A minibinder against a DUF1573 domain

The surface covered by this binder is made almost entirely of loops, where prolines and aliphatic side chains lie among lysines and acidic residues. It belongs to a DUF1573 domain-containing protein from Bacteroidota, and the 91-residue binder meets it mainly with its first helix. All structures and binding effects described here are computed, and none has been measured.

The target sequence, which may be one domain of the protein, is: MKFKSEIHDFGNIRQNVPAEVEFTFKNTGKEPIILQRVQASCGCTTPSYSKDPILPGKTGSVKASYNAAAAGNFNKSITVFSNIGTKVLTIKGNVEKAPESSVPQNSSMIKTN

The starting binder is: SPPYPPAPPAVVNENGEIVPAEDPKKPNPTRVRQILMLILWRYEKQGGKKKKVKFNFMGKTIEVEVISVSKDKKTIKFKYNGKEYQIKKPQ

Predicted structure:
Amino acid sequence: MKFKSEIHDFGNIRQNVPAEVEFTFKNTGKEPIILQRVQASCGCTTPSYSKDPILPGKTGSVKASYNAAAAGNFNKSITVFSNIGTKVLTIKGNVEKAPESSVPQNSSMIKTN
Amino acid sequence: SPPYPPAPPAVVNENGEIVPAEDPKKPNPTRVRQILMLILWRYEKQGGKKKKVKFNFMGKTIEVEVISVSKDKKTIKFKYNGKEYQIKKPQ
């Protein structure tokens, strides 16, 4: 499988704002590709992938959503397991620390009266 | 009611095994769709001349004998481990 890019650099992103990327690939082989599972190196990354077989000459995708909870530089891997082998994709960037907040971010604490 | 073949419906479990649909621990429809599309693609690539279709799925080698394919190509009847099954493409 041939990805257009195997590394995505989000650059500077805001803390607690999920960042998403889609890695697309073409099946340049002669056999259908089945994405069997996709595993992120950490729980901070939520991957998803094309479920249907990718027939020869067709495209599939692997998506990743990074929660950006931890401030600072990050470099995380996404391992794609398939019937034709394993591919490792990379997301990286820098999470800029959010301004300090004295208000709860959970709406369950809404009290005005 | 419509006349249907006697072959029981089948699903695919998390291990990539084809099992009867009445199994209460049946897997998600995604695996059913994947297996159906693999069987169909290989059967048609062989020109329908070879009834046996062999492929690898989730680390297991699966071999089925295709009995028939519906006109809309959404239902396949096949023999697996000595038993007849049918599998329908989920939507």

Each design is made from, and compared with, the best one so far, called the reference. Edits always refer to the binder.

With M37N+R42H+M58G, predicted binding is reduced. In the reference, helix residue Met37 lies against the target's Asp52 and Pro53, Arg42 forms a salt bridge with the target's Glu31, and loop residue Met58 only grazes the target's Gln36. The variant cannot be placed reliably. Losing nonpolar surface or the charge pair could be responsible, but the edits cannot be separated.

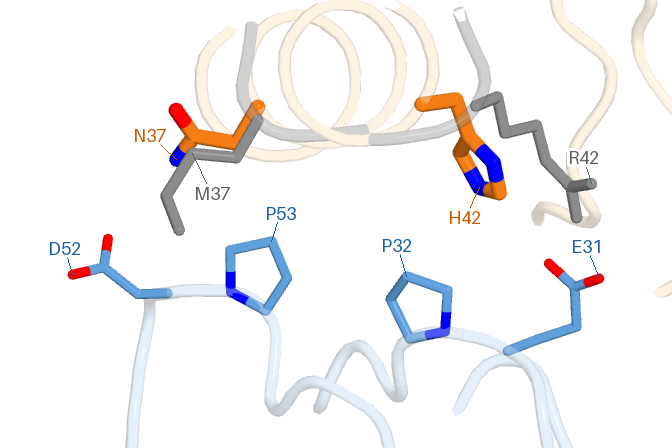
M37N and R42H near the target's Glu31, Pro32, Asp52 and Pro53, with old side chains gray, new ones orange and target residues blue. Here and below, any dashes link polar atoms that lie close in one sampled model; some don't hold up in repeat predictions, and the text doesn't count them.

Q34F+M37H is expected to give a weaker binder. The binder's Gln34, also on the helix, hydrogen bonds to the backbone of the target's Lys51 and rests on Pro53. A phenylalanine side chain cannot make that bond, and histidine is less pliable than methionine. Either may matter, as the new binding mode is uncertain.

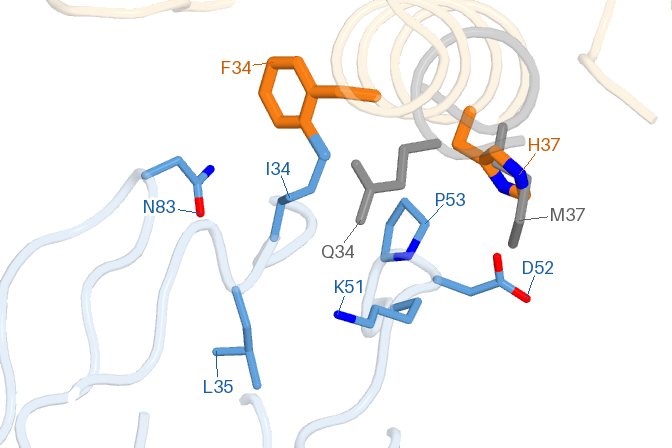
Q34F and M37H beside the target's Ile34, Lys51, Asp52 and Pro53.

T30D leaves predicted binding essentially unchanged. Threonine and aspartate at this helix position both lean on the target's Lys51. The added negative charge might seem to suit a lysine, but no salt bridge appears, and Thr30 stays.

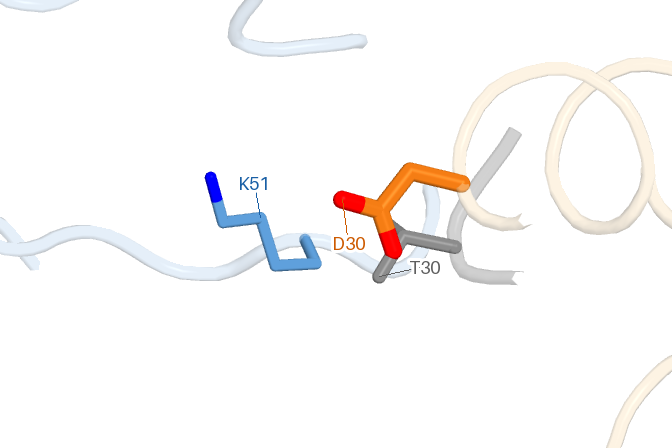
T30D next to the target's Lys51.

L38F+W41F brings a predicted loss. On the helix, Leu38 touches the target's Pro32 and Ile34, while Trp41 spreads over its Lys30, Glu31, Pro32, Leu55 and Pro56. No dependable pose emerges for the variant. Both replacements are hydrophobic, which suggests that shape matters at one or both sites.

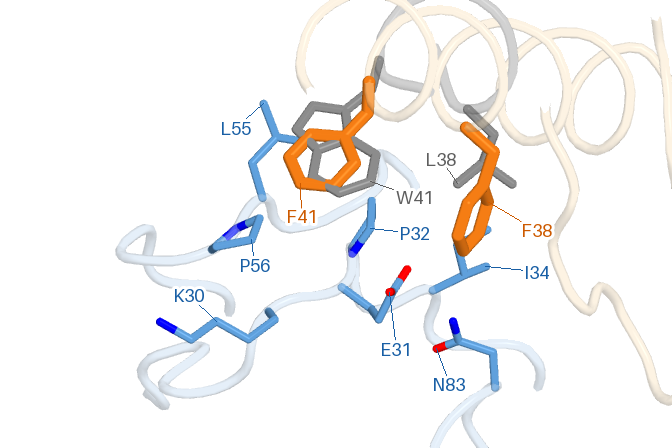
L38F and W41F with the target's Pro32, Ile34, Leu55 and Pro56.

For Q34R, predicted binding is about the same. Arginine keeps the hydrogen bond to the target's Lys51 backbone and the contact with Pro53, which the binder's Leu38 now also reaches. One long hydrogen-bond donor appears to stand in for another, and the starting design remains the reference.

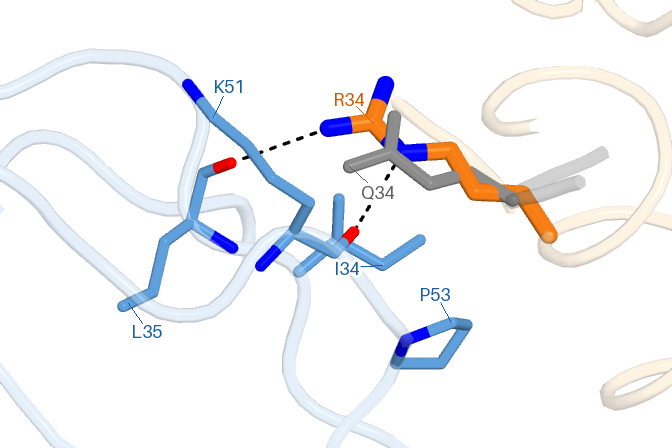
Q34R among the target's Ile34, Leu35, Lys51 and Pro53.

R33L reduces predicted binding. Arg33, on the binder's helix, lies along the target's Asp52 and forms a salt bridge with it. Leucine offers a carboxylate no partner, and the variant has no well-defined placement. This single edit points to the charge pair as an anchor.

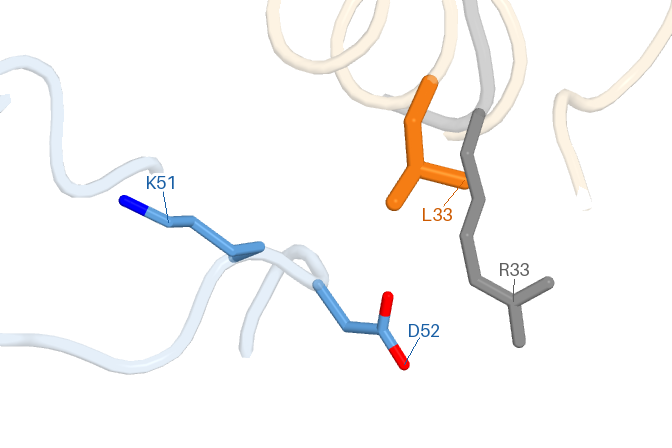
R33L near the target's Lys51 and Asp52.

P6D yields a predicted gain. Neither proline nor aspartate in this binder loop makes lasting contact with the target, so the contacts do not explain the result. The edit is carried forward in the new reference.

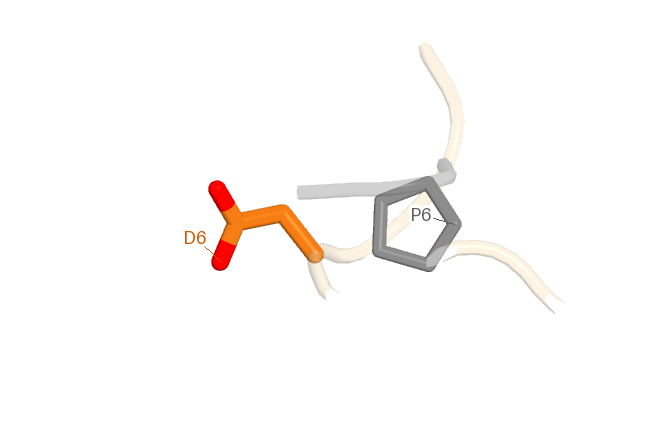
P6D, with no target residue close enough to be drawn.

W41S+R42F+F57W produces a large predicted loss. Serine is far too small to replace Trp41 over the target's Pro32, Leu55 and Pro56, and phenylalanine cannot pair with Glu31. The binder's Phe57, which reaches the target's Ile34 from the third strand, also becomes bulkier. The lost tryptophan is a plausible cause, though it is not isolated and the resulting pose is unreliable.

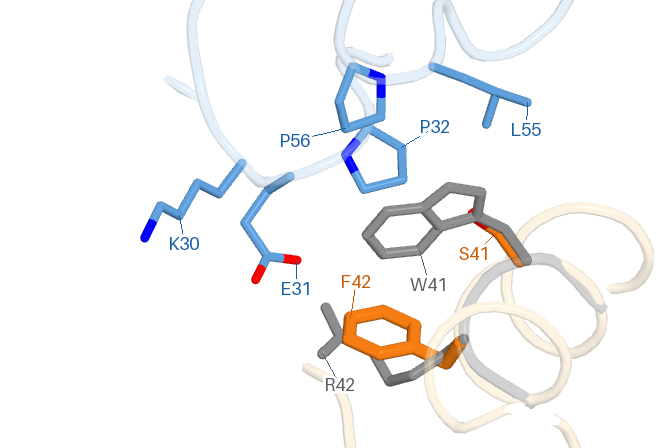
W41S and R42F, laid onto the earlier design's pose, near the target's Glu31, Pro32, Leu55 and Pro56.

R33A+Q34H+M37L is expected to be a much weaker binder. All three positions face the target's stretch from Lys51 to Pro53. Alanine gives up the salt bridge to Asp52, histidine may miss the Lys51 backbone, and branched leucine may fit differently from methionine. With the complex left undefined, their separate shares are unknown.

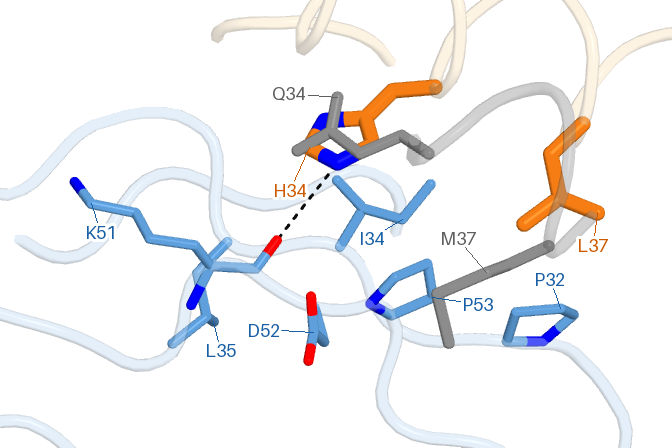
Q34H and M37L facing the target's Ile34, Lys51, Asp52 and Pro53.

With K45H, predicted binding falls. Lys45, further along the binder's helix, only brushes the target's Lys30, and histidine finds no persistent partner. So faint a contact explains little, although the loss of positive charge may contribute.

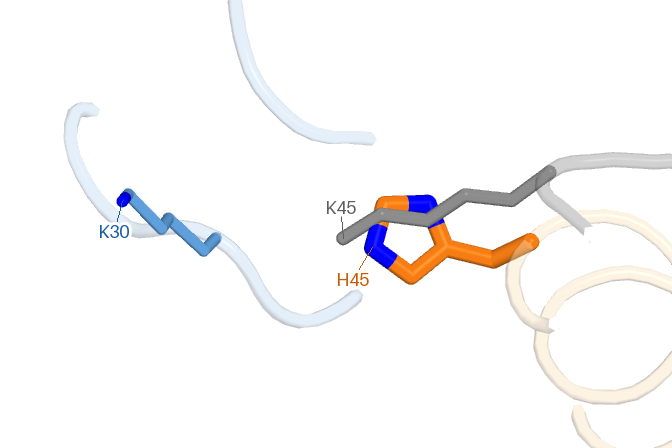
K45H near the target's Lys30.

R33F greatly reduces predicted binding. The salt bridge to the target's Asp52 is again removed, and the binder has no trustworthy placement. An aromatic ring serves no better than leucine did, supporting the inference that this site needs charge more than nonpolar bulk.

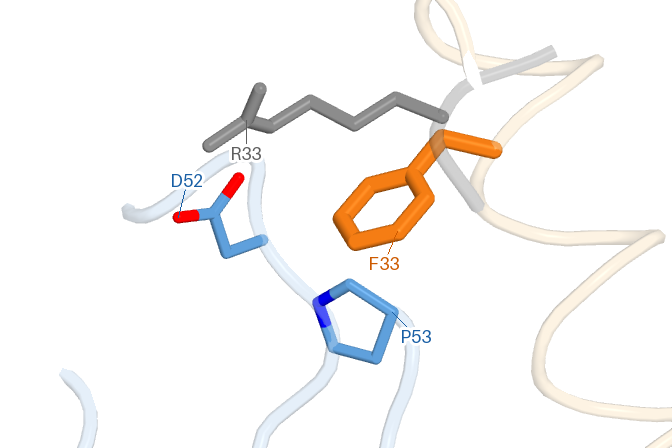
R33F beside the target's Asp52 and Pro53.

For M37Y+Y80H+N81D, the predicted loss is large. The binder's Tyr80, in the fifth strand, and Asn81, in the following loop, have no regular contact with the target, whereas Met37 covers its Asp52 and Pro53. A rigid tyrosine might crowd that spot, or the other edits might disturb the binder's fold. The uncertain pose cannot settle the matter.

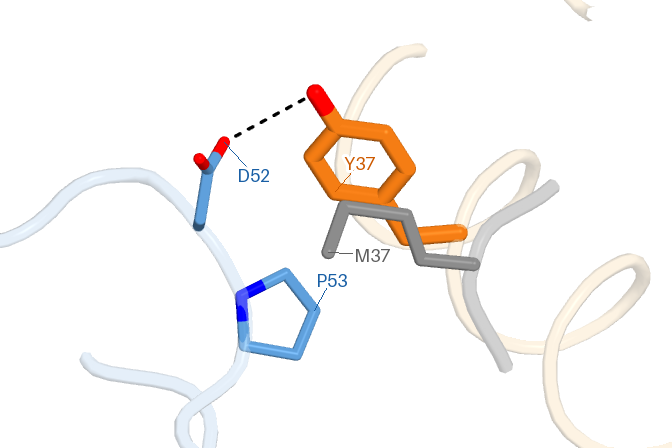
M37Y against the target's Asp52 and Pro53.

M37F+W41I+R42A leaves predicted binding much reduced. The edits put a ring where methionine met the target's Pro53, shrink the side chain covering Pro32, Leu55 and Pro56, and remove the salt bridge to Glu31. No clear binding mode results, and any of the three could contribute.

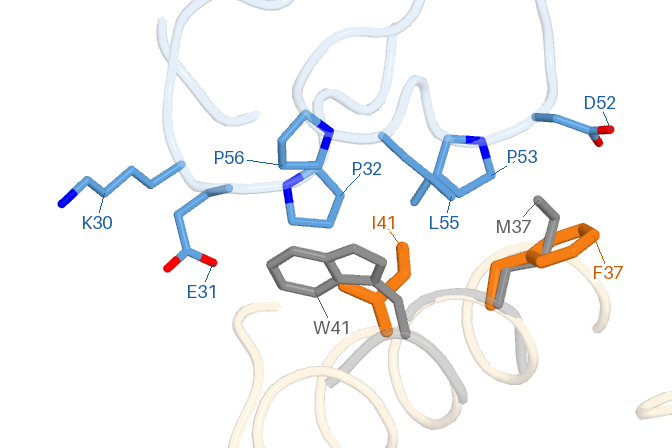
M37F and W41I, laid onto the earlier design's pose, with the target's Pro32, Asp52, Pro53, Leu55 and Pro56.

With Q34R+R42Y, predicted binding is improved. Arg34 keeps glutamine's contacts with the target's Ile34, Pro53 and Lys51 backbone, and adds a hydrogen bond to the Leu35 backbone. Its long side chain ends in several donors, well suited to spanning separate carbonyls. Tyr42 trades the Glu31 salt bridge for contact with the target's Pro32, so that bridge is evidently dispensable. Q34R was neutral before P6D was present, and neither edit can take sole credit here. Both enter the reference.

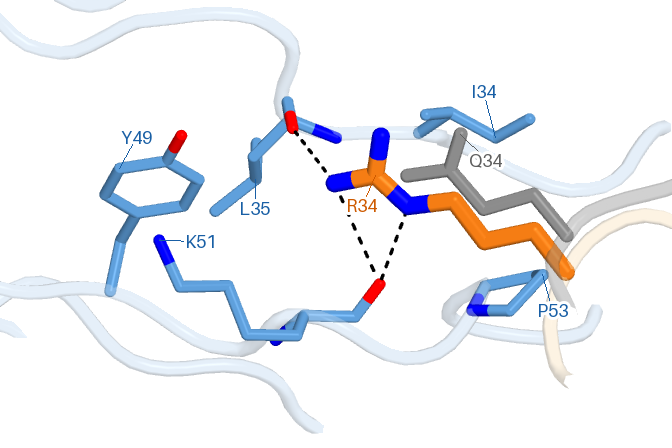
Q34R with the target's Ile34, Leu35, Tyr49, Lys51 and Pro53.

P24E is expected to make a stronger binder. This loop position stays clear of the target before and after the edit. Elsewhere, however, the binder's Tyr42 now lies against the target's Glu31, and Lys45 forms a salt bridge with the same glutamate. The effect is presumably indirect, perhaps a small shift in how the helix sits. This design becomes the reference.

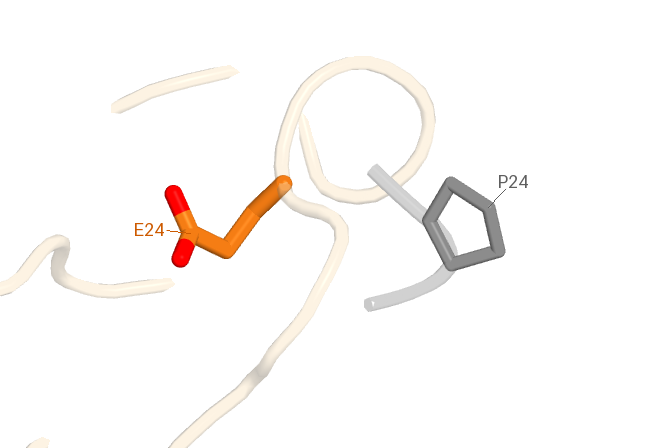
P24E, with the old binder laid onto the new pose and no target residue near enough to draw.

R33V+R34Q+Y42H gives a large predicted loss. Val33 hardly reaches the target's Asp52. Gln34 retains contact with the target's Ile34 but loses Pro53 and the backbone hydrogen bonds. His42 only skims Pro32, where tyrosine had lain against it and hydrogen bonded to Glu31. The binder's Leu38 also leaves Pro53, and Lys45 loses its salt bridge. The shorter side chains seem to loosen the helix along its length.

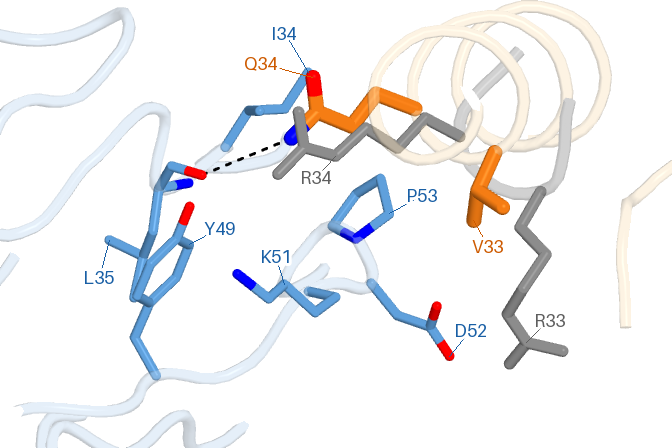
R33V and R34Q near the target's Ile34, Leu35, Lys51, Asp52 and Pro53.

R34Q alone reduces predicted binding. Glutamine still bonds to the target's Lys51 backbone and touches Pro53, but it loses the target's Ile34 and the Leu35 backbone. This isolates a contribution from Arg34 and fits the earlier neutral result: arginine appears to help when it also reaches Leu35. Arg34 is retained.

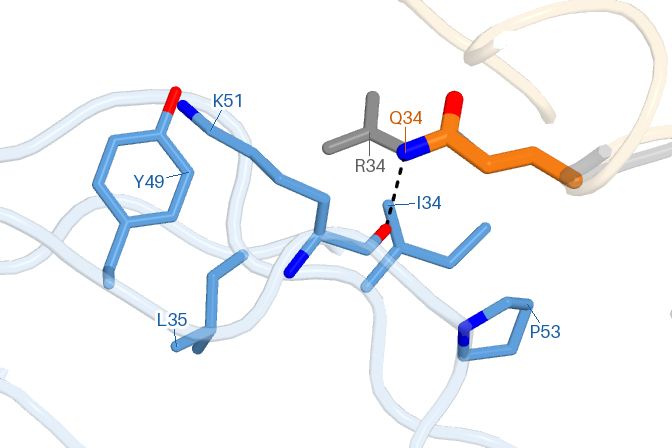
R34Q among the target's Ile34, Leu35, Tyr49, Lys51 and Pro53.

S1G+R31Y+K77A brings a predicted gain. The edits lie at the binder's N terminus, on the helix and in the fifth strand, and none of these positions holds a stable target contact before or after. Arg31 bonded to the target's Gln36 backbone in the starting design, but no longer does so in the reference. Tyr42 stops packing against the target's Glu31 while keeping its hydrogen bond. The contacts leave the gain unexplained, and all three edits are kept.

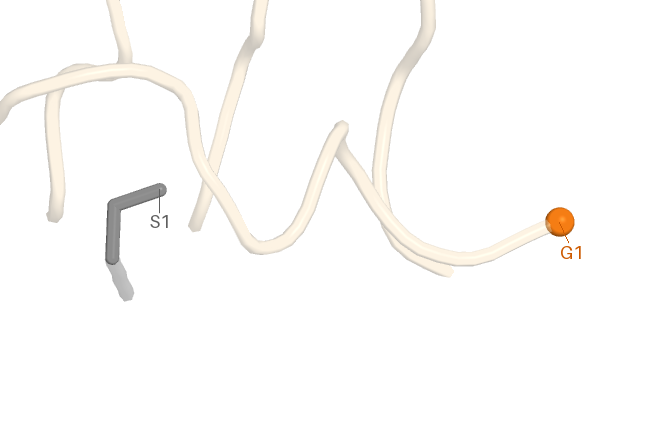
S1G, with the old binder laid onto the new pose and no target residue within drawing range.

That design is the best overall, carrying S1G+P6D+P24E+R31Y+Q34R+R42Y+K77A. Its interface is modelled with confidence, and its predicted binding is greatly improved over the start.

Its sequence is: GPPYPDAPPAVVNENGEIVPAEDEKKPNPTYVRRILMLILWYYEKQGGKKKKVKFNFMGKTIEVEVISVSKDKKTIAFKYNGKEYQIKKPQ

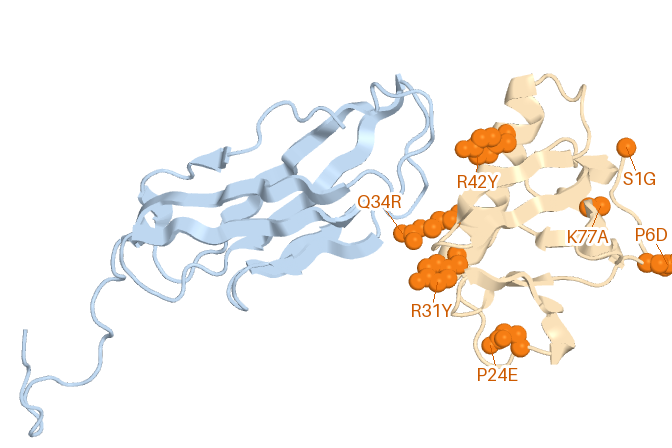
The whole final complex, with the target pale blue, the binder pale orange and side chains that differ from the start as orange spheres.

For this target, the predictions favor a helix with a nonpolar middle and polar anchors at either end. At one end, the binder needs a positive side chain at position 33 for the target's Asp52, and does best with arginine at 34, long enough to bond to the backbones of both Leu35 and Lys51. At the other end, the binder's Tyr42 hydrogen bonds to the target's Glu31 while Lys45 supplies the opposite charge.

Between them, the predictions favor keeping flexible Met37 on the target's Asp52 and Pro53, aliphatic Leu38 on Pro32 and Pro53, and broad Trp41 across Pro32, Leu55 and Pro56, with the binder's Phe57 on the target's Ile34. Every design altering these residues shows a predicted loss, though always with several edits at once. The predictions argue most directly against nonpolar residues at binder position 33, histidine at 45, and a return to glutamine at 34 once arginine bridges the target's loops. Smaller side chains at 41 and rings at 37 also look unfavorable, while positions away from the interface can bring predicted gains that direct contacts would not reveal.